The starting design is a nanobody that finds no dependable placement on its target, a cold shock domain-containing protein from the Terrabacteria group.

Target, possibly a single domain of the protein: MAAAIDDGKITKIKGSDRQTGTVLWYSSARGFGFITSQSGPDVFVHRRAIVDGSILQEGQIVDYVEVAGQKGPQADEVRVRTP

Starting nanobody: QVQLVESGGGLVQPGGSLRLSCAASGSISGISIMGWYRQAPGKQRELVAHITENGITNYADSVKGRFTISRDNAKNTVYLQMNSLKPEDTAVYYCNEKNIPDSATPENWSGVRISWGQGTQVTVSS

This is the structural model for those sequences.
Amino acid sequence: MAAAIDDGKITKIKGSDRQTGTVLWYSSARGFGFITSQSGPDVFVHRRAIVDGSILQEGQIVDYVEVAGQKGPQADEVRVRTP
Amino acid sequence: QVQLVESGGGLVQPGGSLRLSCAASGSISGISIMGWYRQAPGKQRELVAHITENGITNYADSVKGRFTISRDNAKNTVYLQMNSLKPEDTAVYYCNEKNIPDSATPENWSGVRISWGQGTQVTVSS
Repeated sequence: MAAAIDDGKITKIKGSDRQTGTVLWYSSARGFGFITSQSGPDVFVHRRAIVDGSILQEGQIVDYVEVAGQKGPQADEVRVRTP
Repeated sequence: QVQLVESGGGLVQPGGSLRLSCAASGSISGISIMGWYRQAPGKQRELVAHITENGITNYADSVKGRFTISRDNAKNTVYLQMNSLKPEDTAVYYCNEKNIPDSATPENWSGVRISWGQGTQVTVSS
């Protein structure tokens, strides 16, 4: 039986471009925030998109998949990058 | 409403410096994030730098180490110190402010505002 070929990440095999950004602002009480994009407009992040259990804080470096949203770019599969 | 007034652009030789200023006026409530973007002819507008009210900064990779953003909260003014300028920095530079009022929610952003200045030309030419 063949197993998945990569440790730690099944969905990444499809070649999704993960981007890196900095949390501009985030409110856990309000359930959303914004991330700086390296190449475009600021990216909206909803609480549901944060998949590692983090509460985002201003200045944190995150990686994410950028997706189109009705009101502009949104982040999905957001994880805080640890040094 | 916030009005943004940019200044400090001009013509400069490669290796030179300029300091851009953007003064914000009007009533601001909620969270304010200010920044600079630039747009060269035939290109998309791109981020140069952001700064939050708490002084957290972020820079495009192309300008790191050469540009410094700072903010004077008492004057509601953001600055961009541009050193070691290159011809590739030639662009119209736009000041921007994102305002996130207390009423904004993830489902209803009607109160989130993005304001732009009129732009100031920076030309780096030998």

All structures and binding effects here are computed, and none has been tested experimentally. Residues are numbered sequentially along each chain, and mutations are always in the binder.

## Variant 1

Q: What do K98N and W109R in CDR3 do to the starting design?

A: The variant ranks lower. It relocates a positive charge and removes a large aromatic ring, but neither design sits reliably enough for contacts to explain the result.

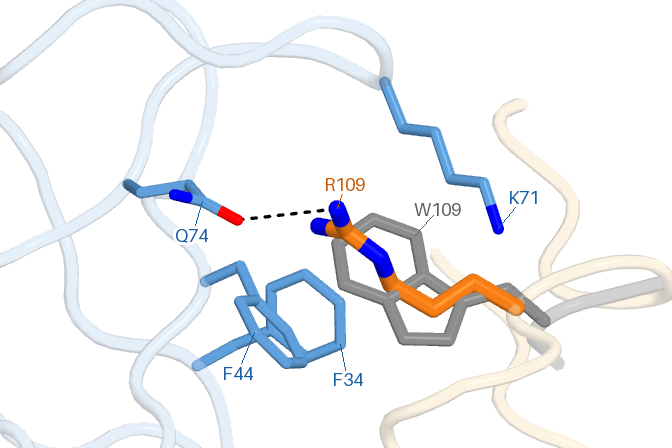
W109R near target F34, F44 and K71, with the old side chain gray, the new one orange and target residues blue. Dashes in these pictures mark polar contacts in a single prediction; the text follows the consensus of the predictions, so the two can differ.

## Variant 2

Q: How does CDR3 respond to I100N, D102R and P106D?

A: The predicted effect is negative. The loop becomes more polar and loses a rigid proline, while its placement stays uncertain.

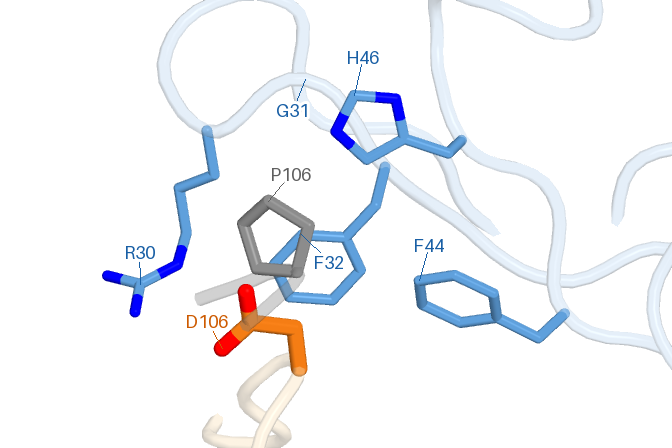
P106D near target R30, F32 and H46.

## Variant 3

Q: What about K98W, I100V and N108F in the same loop?

A: The calculation disfavors them. Adding aromatic rings while shortening the isoleucine yields no trustworthy interface to interpret.

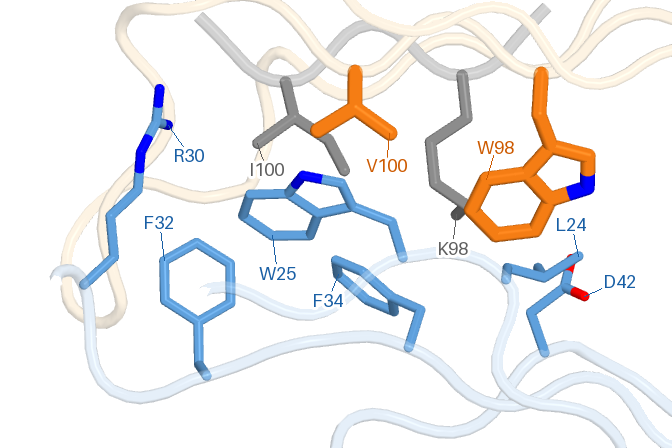
K98W and I100V near target W25, F34 and D42.

## Variant 4

Q: How does I33F in CDR1 fare with P101Y and P106E in CDR3?

A: The ranking hardly moves. Despite the added rings and lost prolines, the binding mode remains unresolved, and the mutations are dropped.

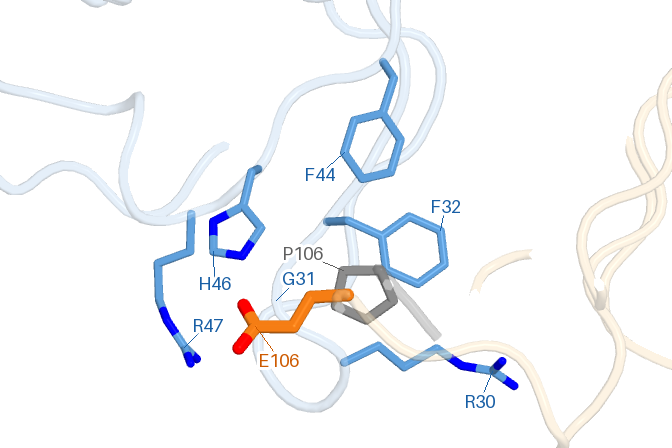
P106E near target R30, H46 and R47.

## Variant 5

Q: What follows from I100F and E107Q in CDR3?

A: They are expected to reduce affinity. One enlarges a hydrophobic side chain and the other removes a charge, but no reliable contacts show which matters.

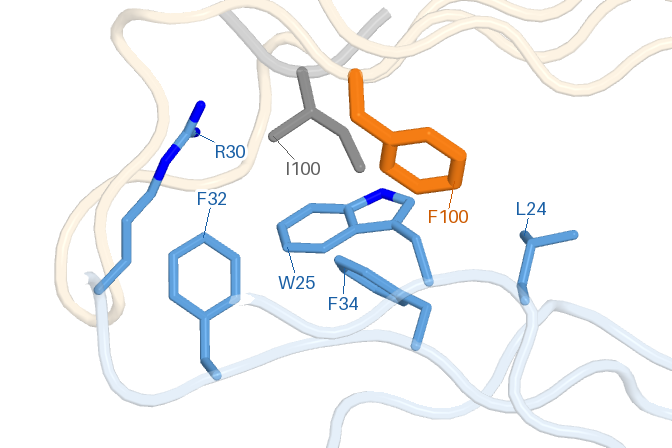
I100F near target W25, F32 and F34.

## Variant 6

Q: What is the effect of N58R in CDR2 and N108R in CDR3?

A: The prediction is neutral. Extra positive charge leaves the placement unsettled, and the starting design remains the running best.

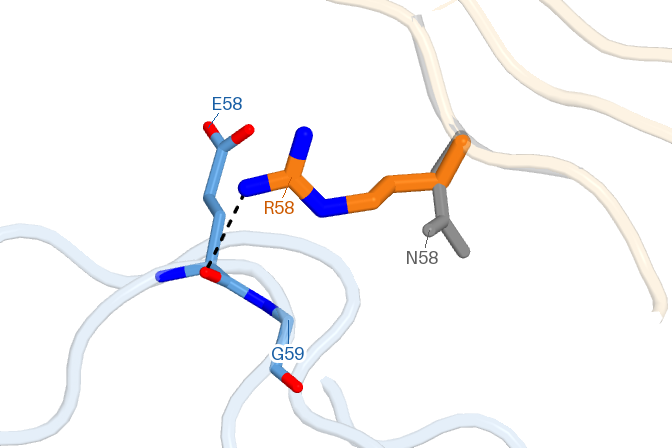
N58R near target E58 and G59, with the old binder overlaid on the new pose.

## Variant 7

Q: How do I31V in CDR1 and K98Y in CDR3 fare?

A: The variant ranks higher and becomes the running best. A defined interface appears: binder V31 rests against target W25, while binder Y98 meets target L24 and F34 and hydrogen-bonds to target D42. Tyrosine's ring and hydroxyl plausibly suit this partly hydrophobic, partly acidic patch, though neither mutation can be credited alone.

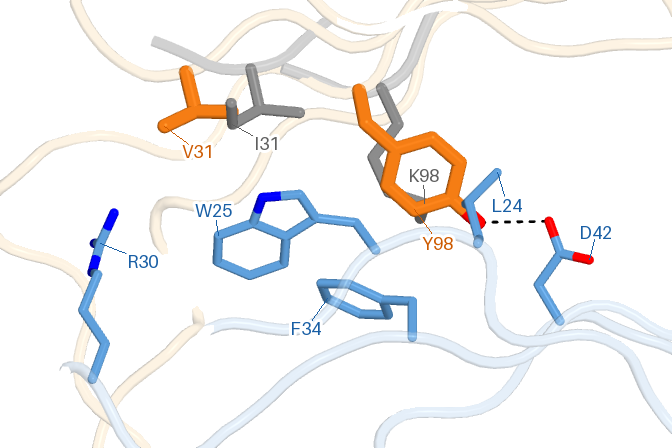
K98Y and I31V near target L24, W25, F34 and D42.

## Variant 8

Q: What happens with I33L, Y98H and I100V?

A: This variant ranks below the running best. Previously, binder I33 touched target W25, binder Y98 bonded to target D42, and binder I100 lay against target W25, F32 and F34. The placement now becomes uncertain, suggesting that even conservative changes in shape can disturb this fit.

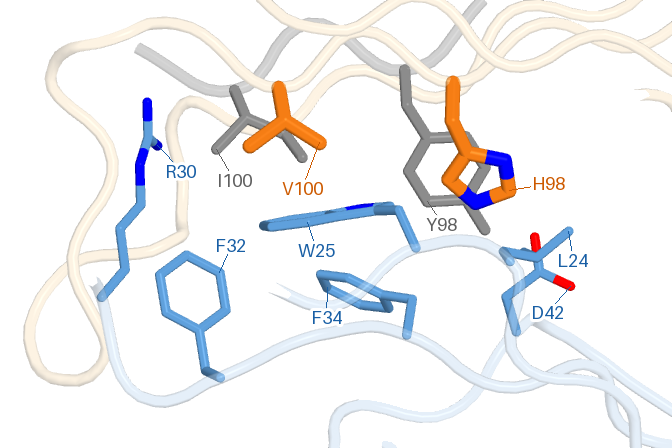
Y98H and I100V near target W25, F32, F34 and D42.

## Variant 9

Q: What comes of N58I in CDR2 with W109V in CDR3?

A: The pair is expected to enhance affinity greatly and is carried forward. Binder residue 58 moves from target G59 to T22 and T36, whose methyl groups may suit isoleucine. Binder V109 contacts target F32 and F44, where tryptophan met F34, F44 and K71.

Elsewhere, binder Y37 settles against target D42, and binder T52 touches target L24 and hydrogen-bonds to target E58. The gain may therefore reflect a broader adjustment of the fit.

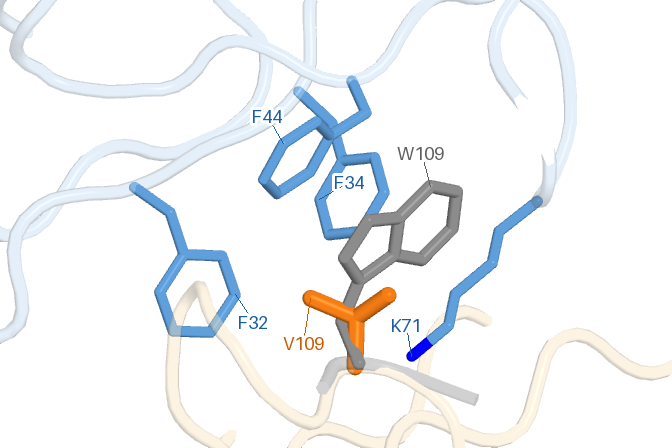
W109V near target F32, F34, F44 and K71.

## Variant 10

Q: How do E53Y in CDR2 and I100L in CDR3 compare with the running best?

A: The calculation strongly disfavors them. Removing binder E53 should ease repulsion from target E58, yet the nanobody loses its defined position. Leucine may fit target W25, F32 and F34 less well than isoleucine, or the bulky tyrosine may be responsible.

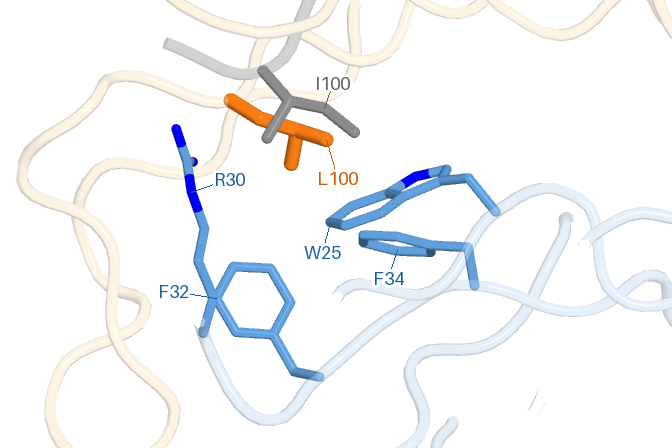
I100L near target W25, F32 and F34.

## Variant 11

Q: What results from I56F, Y98K and P106G?

A: The predicted effect is positive, giving a new running best. Binder F56 keeps isoleucine's contacts with target E58 and G59. The restored K98 gives up target L24 but still meets F34, and replaces the hydrogen bond to target D42 with a salt bridge. Binder G106 trades proline's contacts with target F32 and H46 for a hydrogen bond between its backbone and that of target R30, perhaps helped by glycine's flexibility.

Binder H50 also replaces Y37 as a hydrogen-bond partner of target D42. Tyrosine at 98 is evidently dispensable in this setting.

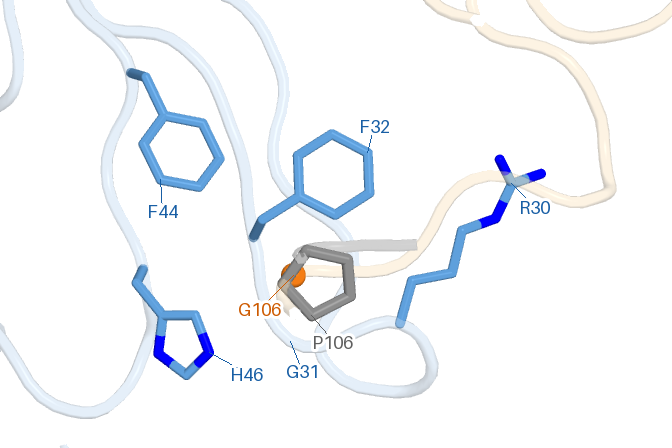
P106G near target R30, F32 and H46.

## Variant 12

Q: Where do Y59F, S103G and A104V leave the design?

A: It ranks higher, and all three are kept. Binder residue 59 retains its backbone hydrogen bond to target Q38 without the hydroxyl. Binder V104 preserves alanine's contact with target F32 and adds a backbone hydrogen bond to target R30. That arginine also meets binder T105 and grazes binder G103, where serine had no lasting contact. A closer fit of CDR3 around it may explain the gain.

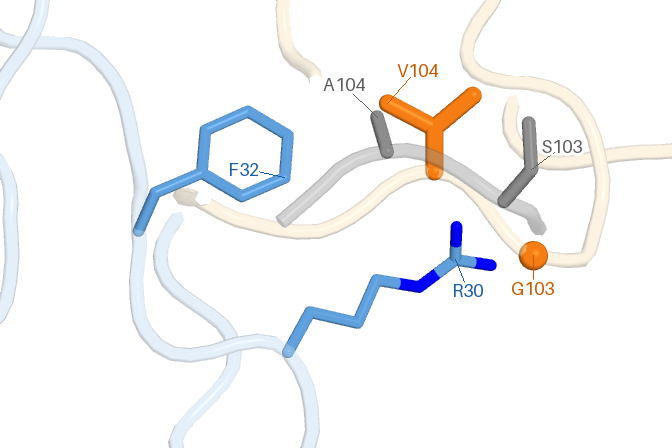
A104V and S103G near target R30 and F32, with the old binder overlaid on the new pose.

## Variant 13

Q: What do F56K and V112I do?

A: Affinity is expected to fall. Binder F56 had touched target L24, E58 and G59, whereas lysine keeps only E58 and forms no salt bridge. Binder I112 meets target F32 and F34 as valine did. The nanobody shifts, and its H50 loses the bond to target D42, so the ring at 56 may help hold CDR2 in place.

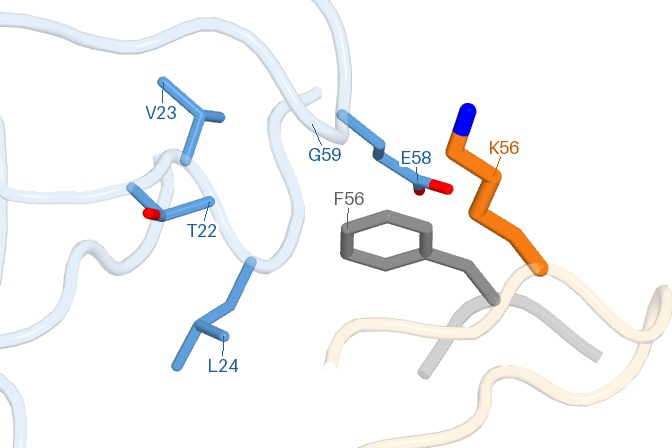
F56K near target L24, E58 and G59.

## Variant 14

Q: How do G106S and S110M in CDR3 fare?

A: The ranking is essentially unchanged, so the running best stands. Binder S106 keeps the backbone bond to target R30 and adds contacts with target G31 and H46, while binder M110 engages target K71 more fully than serine. Losses may offset this: binder I100 and V112 leave target F34, and binder E107 loses its salt bridge to target R48.

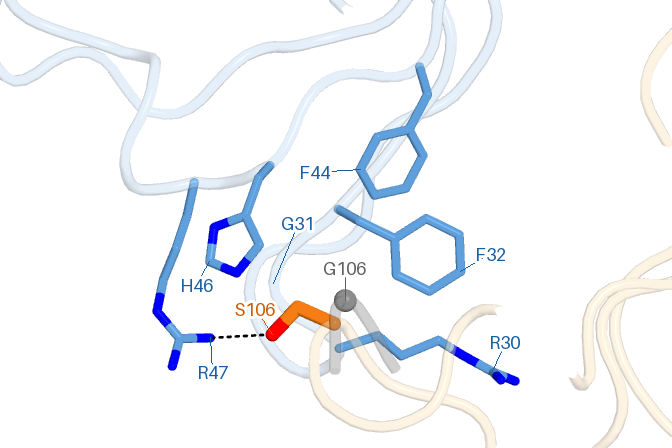
G106S near target R30, G31 and H46.

## Variant 15

Q: What is predicted for I58T, D102E and R113D?

A: The effect is negative in the calculation. Binder I58 had nestled against target T22, L24 and T36, but threonine only brushes the latter two. Binder E102 loses aspartate's salt bridge to target R30 despite having the same charge, suggesting that length matters. Binder residue 113 has no persistent target contact in either form.

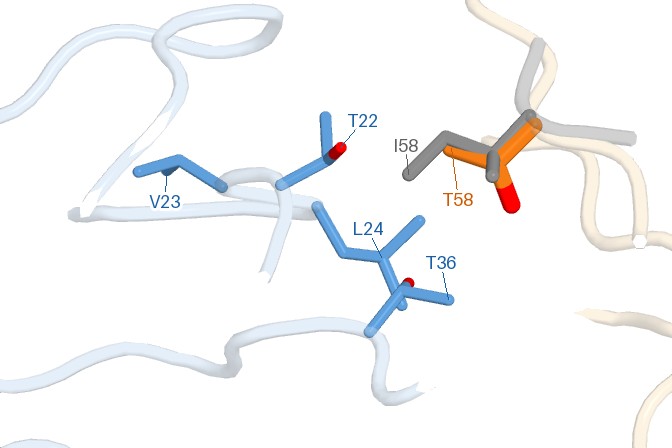
I58T near target T22, L24 and T36.

## Variant 16

Q: What happens with I33F in CDR1 and H50D in CDR2?

A: The variant ranks far lower. Binder F33 retains isoleucine's contacts with target L24 and W25. Binder D50 still hydrogen-bonds to target T36, but puts a negative charge beside target D42, which histidine had hydrogen-bonded. Repulsion is a likely cause, although the larger residue at 33 may contribute.

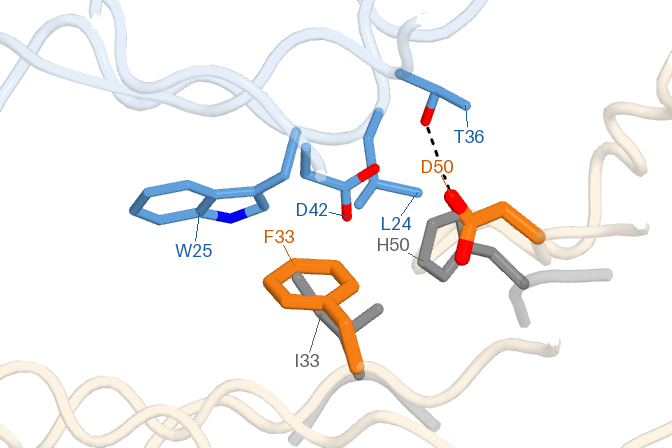
H50D and I33F near target L24, W25, T36 and D42.

## The resulting design

Variant 12 is the overall best and ranks far above the start. It carries I31V, I56F, N58I, Y59F, S103G, A104V, P106G and W109V, with position 98 back at lysine.

Its sequence: QVQLVESGGGLVQPGGSLRLSCAASGSISGVSIMGWYRQAPGKQRELVAHITENGFTIFADSVKGRFTISRDNAKNTVYLQMNSLKPEDTAVYYCNEKNIPDGVTGENVSGVRISWGQGTQVTVSS

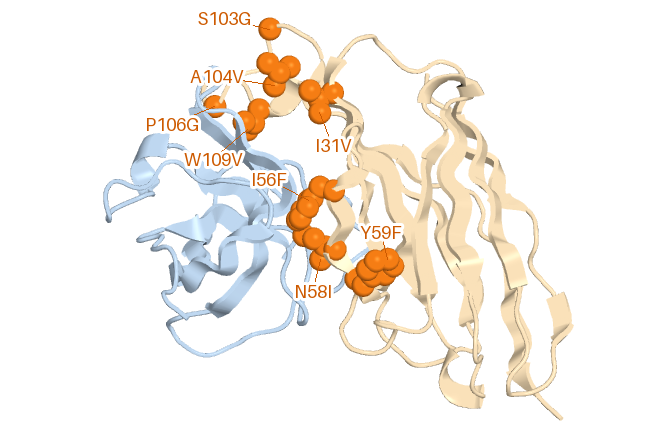
The whole final complex, with the target pale blue, the binder pale orange and side chains that differ from the start as orange spheres.

The predictions favor covering the target's aromatic surface of W25, F32, F34 and F44 with compact, branched hydrophobic side chains, here binder V31, I33, I100, V104, V109 and V112. In CDR2, they favor an aromatic ring at 56 against target L24, E58 and G59, and isoleucine at 58 against target T22, L24 and T36.

Around this core, the favored design matches polar partners: binder H50 and K98 with target D42, binder D102 with target R30, and binder E107 with target H46 and R48. Backbone hydrogen bonds link binder F59 and D61 to target Q38, and binder P101, V104 and G106 to target R30. Serine also preserves the bond at 106.

Because mutations came in groups, the cautions are inferences. The predictions argue against an acid at binder position 50, lysine at 56 and threonine at 58, and against assuming that similar side chains can stand in for binder I100 or D102.